Scientist: The target is a carboxymuconolactone decarboxylase-like domain-containing protein from Bacillales.

Target sequence: MRINAEQNLENYRKGIEQLNEHLPNAISEYNRFTGESFEGGEIDRPHKHLMALAISIKDGDEASITYHMDQCVAMECTDQQIYETMVVAAGYGGGSAMSQGVTAGLEILKQLRNR

Starting nanobody, numbered sequentially along the chain: QVQLQESGGGLVQAGGSLRLSCAASERLDSNYGVGWFRQGPGKEREFAAAIRLRDGRTYYADSVKGRFTISRDNDKNTVYLQMNSLKPDDTAVYYCAAQFLFFGFLTQNQRSYLYWGQGTQVTVSS

The predicted pose of the binder on its target:
Amino acid sequence: MRINAEQNLENYRKGIEQLNEHLPNAISEYNRFTGESFEGGEIDRPHKHLMALAISIKDGDEASITYHMDQCVAMECTDQQIYETMVVAAGYGGGSAMSQGVTAGLEILKQLRNR
Amino acid sequence: QVQLQESGGGLVQAGGSLRLSCAASERLDSNYGVGWFRQGPGKEREFAAAIRLRDGRTYYADSVKGRFTISRDNDKNTVYLQMNSLKPDDTAVYYCAAQFLFFGFLTQNQRSYLYWGQGTQVTVSS
Repeated sequence: MRINAEQNLENYRKGIEQLNEHLPNAISEYNRFTGESFEGGEIDRPHKHLMALAISIKDGDEASITYHMDQCVAMECTDQQIYETMVVAAGYGGGSAMSQGVTAGLEILKQLRNR
Repeated sequence: QVQLQESGGGLVQAGGSLRLSCAASERLDSNYGVGWFRQGPGKEREFAAAIRLRDGRTYYADSVKGRFTISRDNDKNTVYLQMNSLKPDDTAVYYCAAQFLFFGFLTQNQRSYLYWGQGTQVTVSS
């Protein structure tokens, strides 16, 4: 199946909208919790998204890989920072994380930088 | 920590206009939405309007649609609420608020907003 980064973001948003129609308080609290989790502190926001990118690559979660890559690009993370993050994920996740990083991860990065 | 400060409130005659400003102490990037809530006398706080910083998409409560316009400046540190055709029922404390937009999802539910201003009073006399 061909990777489409913009479609990944849109599919998640549509799904959350549907869930929000049925569970609006739970979705609102989740959105708030996520905002607090990624708020800049001793670790700034770009690095928090690099951390989440590594976790999502290790998990093979293409929706989360897309989202956190989008945040990294928007916050002007360099390609080198992203490559190092992929390698950290592979260091802990082994071959499956490496495969996710060098296939889905790199393709998503390419698409998001060419928007 | 982002701090929000409203300004521009005051007393205005029915049918008049006011422009509220919300200044952020730090630049909010594209993953935030900024909005306005209001609380009238004896009423619950309610959503009025919001703008998504990524692309400028706007959202309005039915009660203000067509009369209020939310906008932002080019550097995205200040958000404005232009309120036209004001009615006595628009009398309220207006709060600026910001939420993090996970996957770009903006909600009108105040539970999702992390940062809040202190509020500015708008009074519309008949």

Colleague: The structures and the effects on binding all come from computer predictions of the complex, not from measurements.

Scientist: What does S112T, in the binder's CDR3, do?

Colleague: It makes a poorer predicted binder, so the parent stays. S112 rests against target S28 and hydrogen-bonds to target N31, whereas the mutant has no reliable placement. Threonine keeps the hydroxyl, so its extra methyl group may be what fits badly.

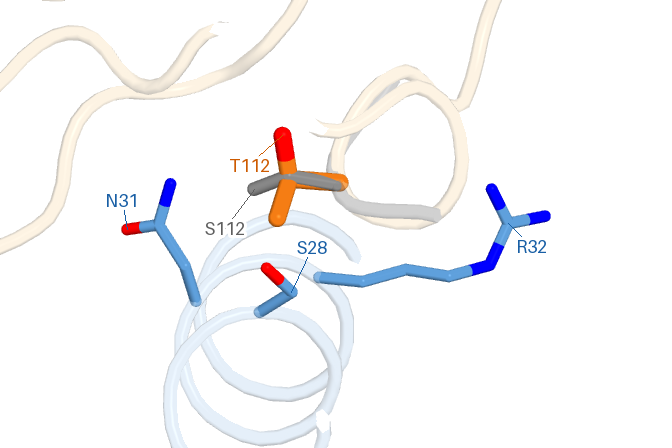
S112T overlaid on the parent's pose near target S28, N31 and R32, with the old side chain gray, the new one orange and target residues blue. Here and below, any dashes link polar atoms that lie close in one sampled model; the discussion ignores those that don't recur across predictions.

Scientist: And R111N, next door?

Colleague: Predicted binding is about the same, and R111 is retained. The arginine lies against target N25 and E29, forming a salt bridge with E29. Asparagine hydrogen-bonds to E29 instead and adds a backbone hydrogen bond to target R32. Binder S112 gains a hydrogen bond to target S28, while binder Q99 and F100 lose theirs to target N31. The gains and losses seem to cancel.

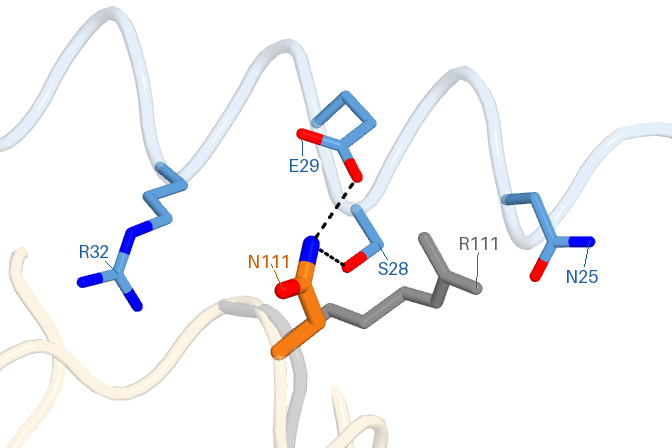
R111N with target N25, S28, E29 and R32.

Scientist: How about F105H, also in CDR3?

Colleague: That mutant is predicted to bind worse and is dropped. F105 sits against target I16, E17 and N20, but with histidine the pose is uncertain. A smaller, more polar ring is probably less suited to covering the hydrophobic I16.

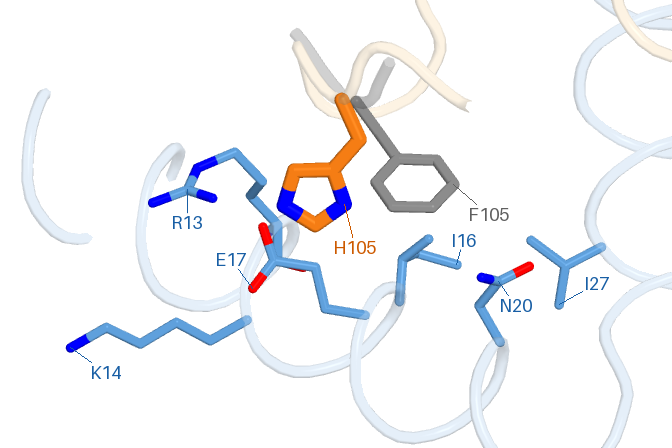
F105H overlaid on the parent's pose, with target R13, K14, I16, E17, N20 and I27.

Scientist: What happens when L114D puts a charge near the end of CDR3?

Colleague: The mutant is predicted to bind about as well as the parent, which stays. L114 lies across target R32, G35 and E36. The mutant docks differently, with D114 forming salt bridges to target R13 and K14, close to the like charge of target E17. Because the pose changes, this doesn't show that aspartate suits the leucine's original site.

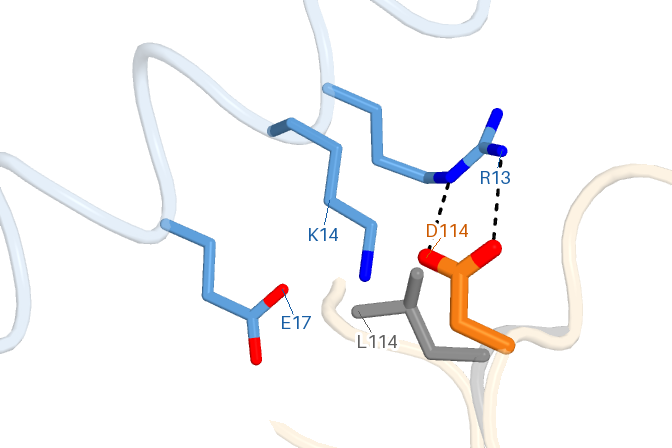
L114D with target R13, K14 and E17, the parent overlaid on the mutant's pose.

Scientist: L101I swaps one isomer for another in CDR3. How does it fare?

Colleague: It is a far poorer predicted binder, so leucine remains. L101 only grazes target N31 and Y67, yet the mutant has no dependable pose. Those contacts don't explain the loss, though branching nearer the backbone might disturb the loop's shape.

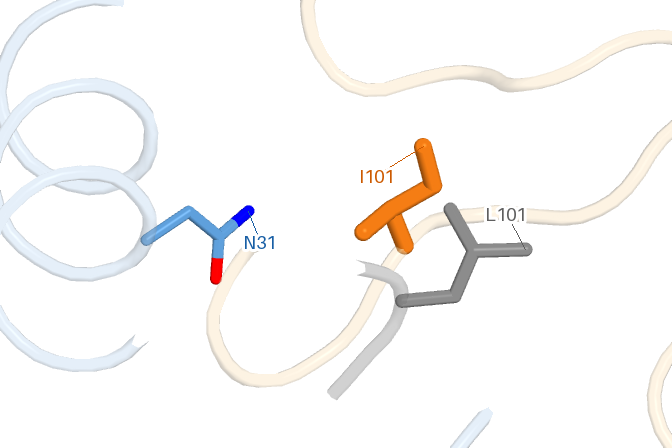
L101I with target N31.

Scientist: And Y113F, which removes a hydroxyl from the same loop?

Colleague: It is predicted to bind far more weakly and is set aside. Y113 has a backbone hydrogen bond with target R32, and the mutant can't be placed with confidence. Phenylalanine has the same backbone, so the cause is unclear. Perhaps the hydroxyl supports the binder's own conformation.

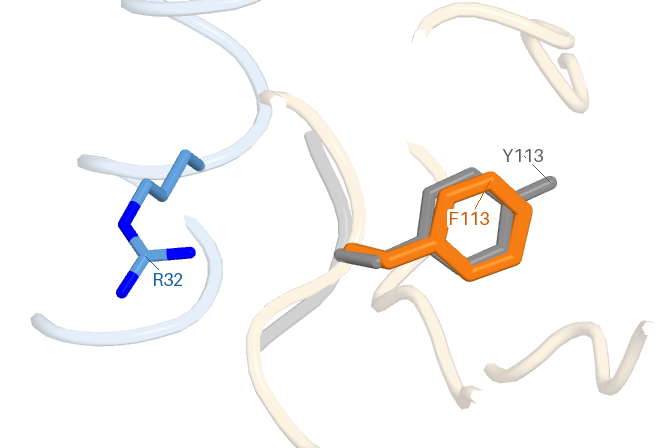
Y113F overlaid on the parent's pose, with target R32.

Scientist: What about R52Y in CDR2?

Colleague: Predicted binding is essentially unchanged, so the parent stands. R52 sits near target R13, another positive charge. Tyrosine removes that pairing but finds no consistent contact. Binder F105 and R111 gain backbone hydrogen bonds to target N31 and R32, respectively, while binder F100 loses its bond to N31 and R111 loses its packing on target N25 and E29. Any relief from repulsion may be small or offset.

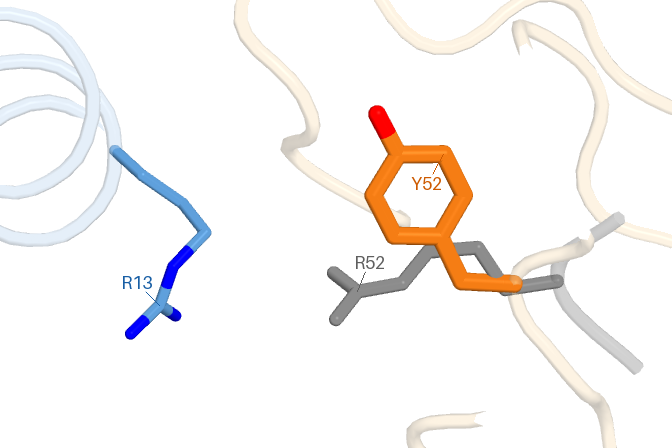
R52Y with target R13.

Scientist: G104F replaces a CDR3 glycine with a large ring. What follows?

Colleague: This mutant is predicted to bind more tightly and becomes the parent. The glycine hardly reaches target R13, whereas phenylalanine packs against target Y67 and D70. Binder R54 also gains a salt bridge to target E6. Binder Q99 and F100 lose their hydrogen bonds to target N31, and binder R111 its packing on target E29, but covering more surface beside an aromatic residue plausibly outweighs that.

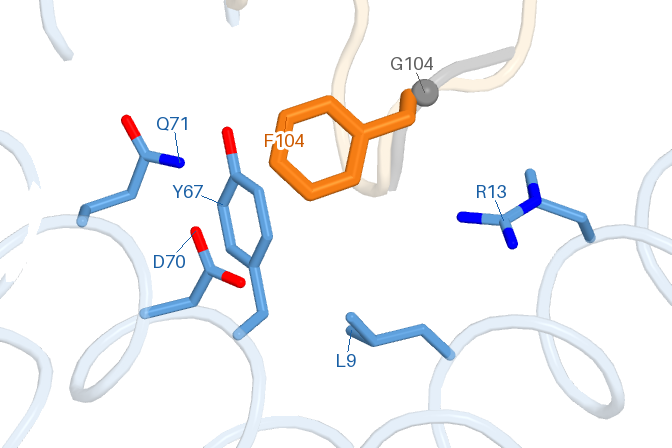
G104F with target L9, R13, Y67, D70 and Q71.

Scientist: With F104 in place, what does T107N do further along CDR3?

Colleague: It gives a better predicted binder and is carried forward. Threonine only brushes target N20, S28 and N31. Asparagine hydrogen-bonds to both N20 and N31 and rests on S28, so its longer reach and its amide, both donor and acceptor, appear to suit this polar patch. Binder Y32 and R111 gain packing on target R45 and E29, respectively, although R111 nears the positive target R32 and binder N109 loses a hydrogen bond to S28.

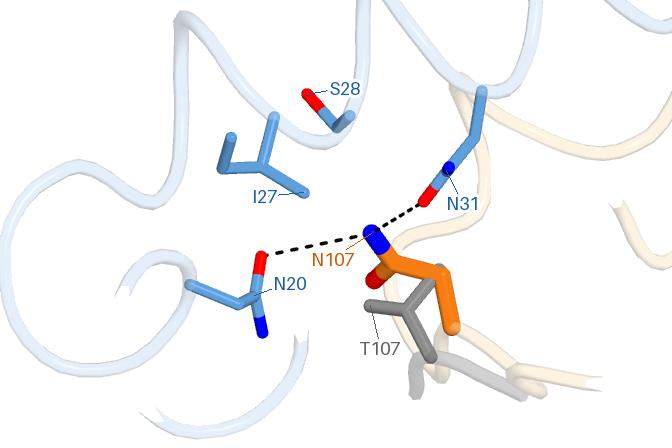
T107N with target N20, I27, S28 and N31.

Scientist: And N109S, two residues on?

Colleague: The mutant is predicted to bind more weakly, so N109 stays. Asparagine still packs against target S28, which serine scarcely touches. The shorter side chain probably lacks the reach, even though it is also polar.

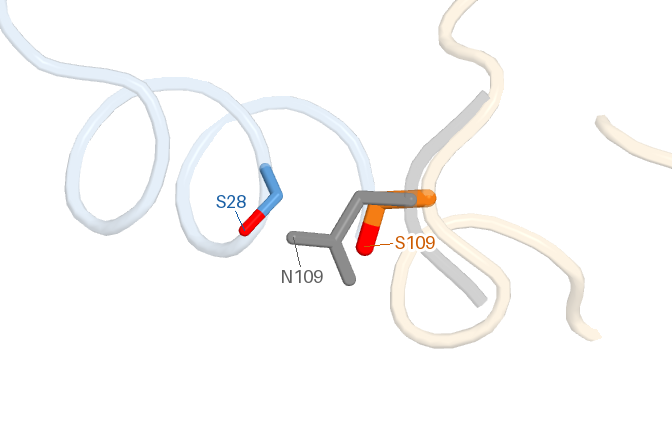
N109S with target S28.

Scientist: How does F102A in CDR3 turn out?

Colleague: It is predicted to bind far worse and isn't kept. F102 nestles among target Y12, Y30, T34 and Y67, while alanine meets only target N31 and T34. Its neighbours shift too: binder F100 trades target F38 for R45, and binder F103 trades target L9 and A63 for I16 and Y30. A methyl group apparently can't fill this tyrosine-rich site or hold the adjacent rings in position.

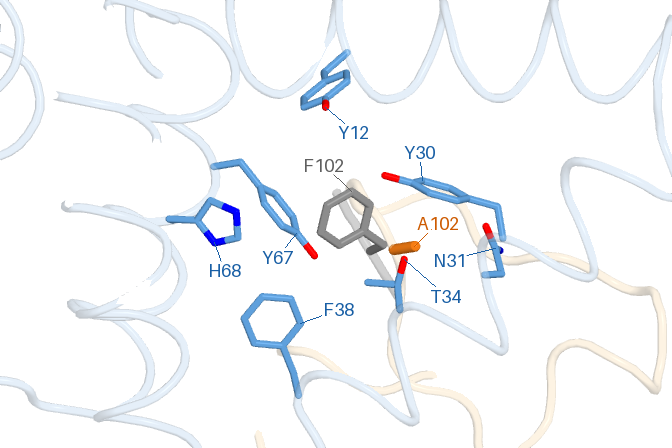
F102A with target Y12, Y30, N31, T34, F38, Y67 and H68.

Scientist: Back in CDR2, what comes of R54S?

Colleague: A much poorer predicted binder, so the parent is unchanged. R54 forms salt bridges with target E6 and D70, despite the nearby positive charge of target R115. With serine, no convincing pose emerges. It has neither the length nor the charge to link those two acids, which likely accounts for the loss.

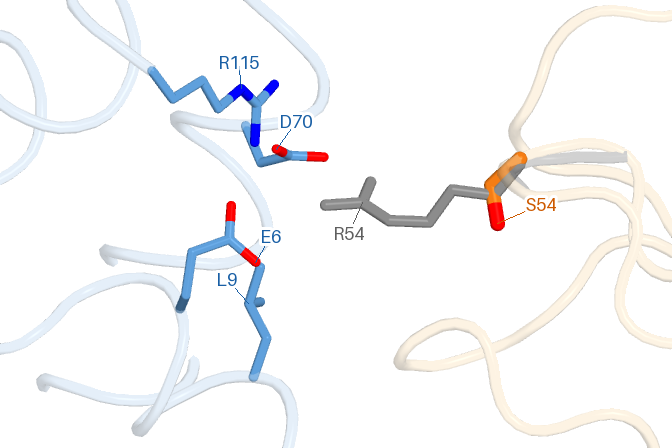
R54S overlaid on the parent's pose, with target E6, L9, D70 and R115.

Scientist: What about F105L, a different substitution at that CDR3 position?

Colleague: It is predicted to bind much more weakly, and phenylalanine stays. In this parent, F105 contacts target R13, I16, E17, N20 and N31, while the mutant's placement is unreliable. Histidine offers a ring and leucine offers hydrophobicity, yet neither substitutes, suggesting that the site favors a broad, flat, nonpolar face.

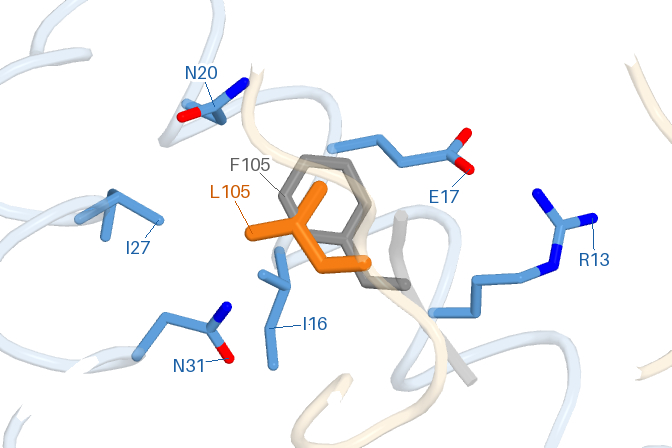
F105L with target R13, I16, E17, N20, I27 and N31.

Scientist: And N31S, in the binder's own CDR1?

Colleague: This one is predicted to bind better and becomes the parent. Binder N31 touches and hydrogen-bonds to target Q71. Serine keeps a hydrogen bond to Q71 and adds one to target R45, though binder F102 loses its packing on target Y12. The compact hydroxyl side chain may fit more easily between the two polar partners.

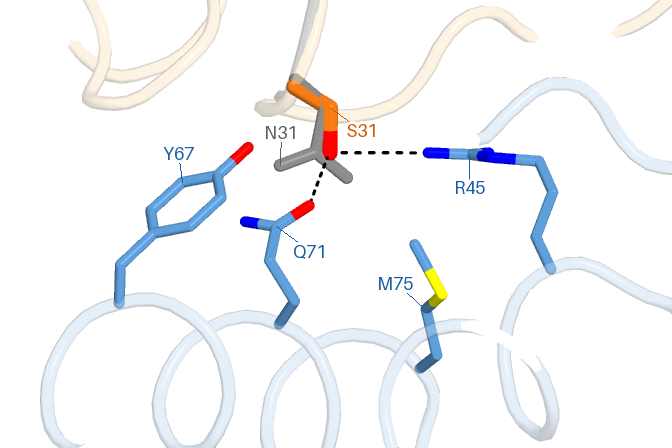
Binder N31S with target R45, Y67, Q71 and M75.

Scientist: F103Y adds a hydroxyl in CDR3. What is the result?

Colleague: The mutant is a poorer predicted binder, so F103 remains. Phenylalanine lies against target L9, Y12, A63 and Y67. Tyrosine keeps all but L9, and hydrogen-bonds to target S64 and the backbone of A63 and S64. Those bonds may not repay the lost hydrophobic contact and the cost of taking a hydroxyl out of water.

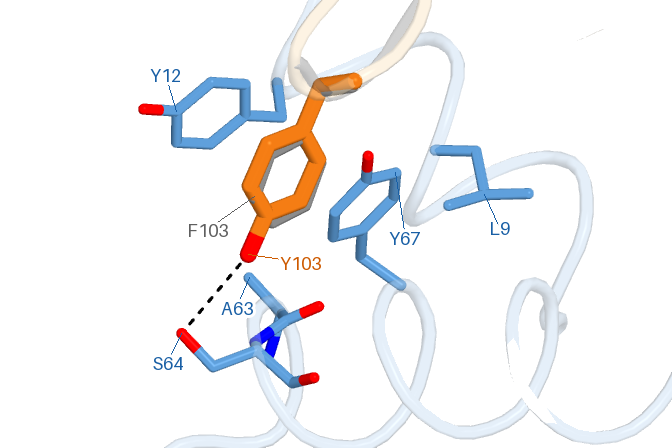
F103Y with target L9, Y12, A63, S64 and Y67.

Scientist: Which design comes out best overall?

Colleague: The one carrying G104F, T107N and N31S. It is predicted to bind far better than the starting nanobody, and its interface is modelled with confidence.

Final sequence: QVQLQESGGGLVQAGGSLRLSCAASERLDSSYGVGWFRQGPGKEREFAAAIRLRDGRTYYADSVKGRFTISRDNDKNTVYLQMNSLKPDDTAVYYCAAQFLFFFFLNQNQRSYLYWGQGTQVTVSS

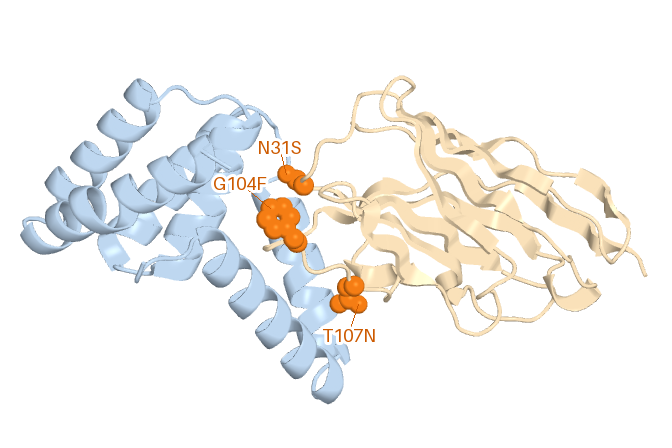
The final complex, with the target pale blue, the binder pale orange and the side chains that differ from the start as orange spheres.

Scientist: So what does this target want from a binder?

Colleague: The predictions favor a cluster of nonpolar aromatic rings in CDR3. Binder F102, F103 and F104 gather around target Y67, with F102 also reaching target Y30, T34 and F38, and the other two reaching target L9. Binder F105 covers the surface around target I16. Binder F100 lies on target G35 and F38, though no mutant tests it.

Around that cluster, they favor polar side chains of matching reach: arginine at binder position 54 for target E6 and D70, asparagine at 107 for target N20 and N31, asparagine at 109 for target S28, and serine at 31 for target R45 and Q71.

They disfavor shrinking binder F102 or F105, adding polarity at 103 or 105, and shortening R54 or N109 to serine. Even the conservative L101I, S112T and Y113F weaken predicted binding, so those residues are best retained. The mutations at binder positions 52, 111 and 114 bring no predicted gain, and the one at 114 changes the pose.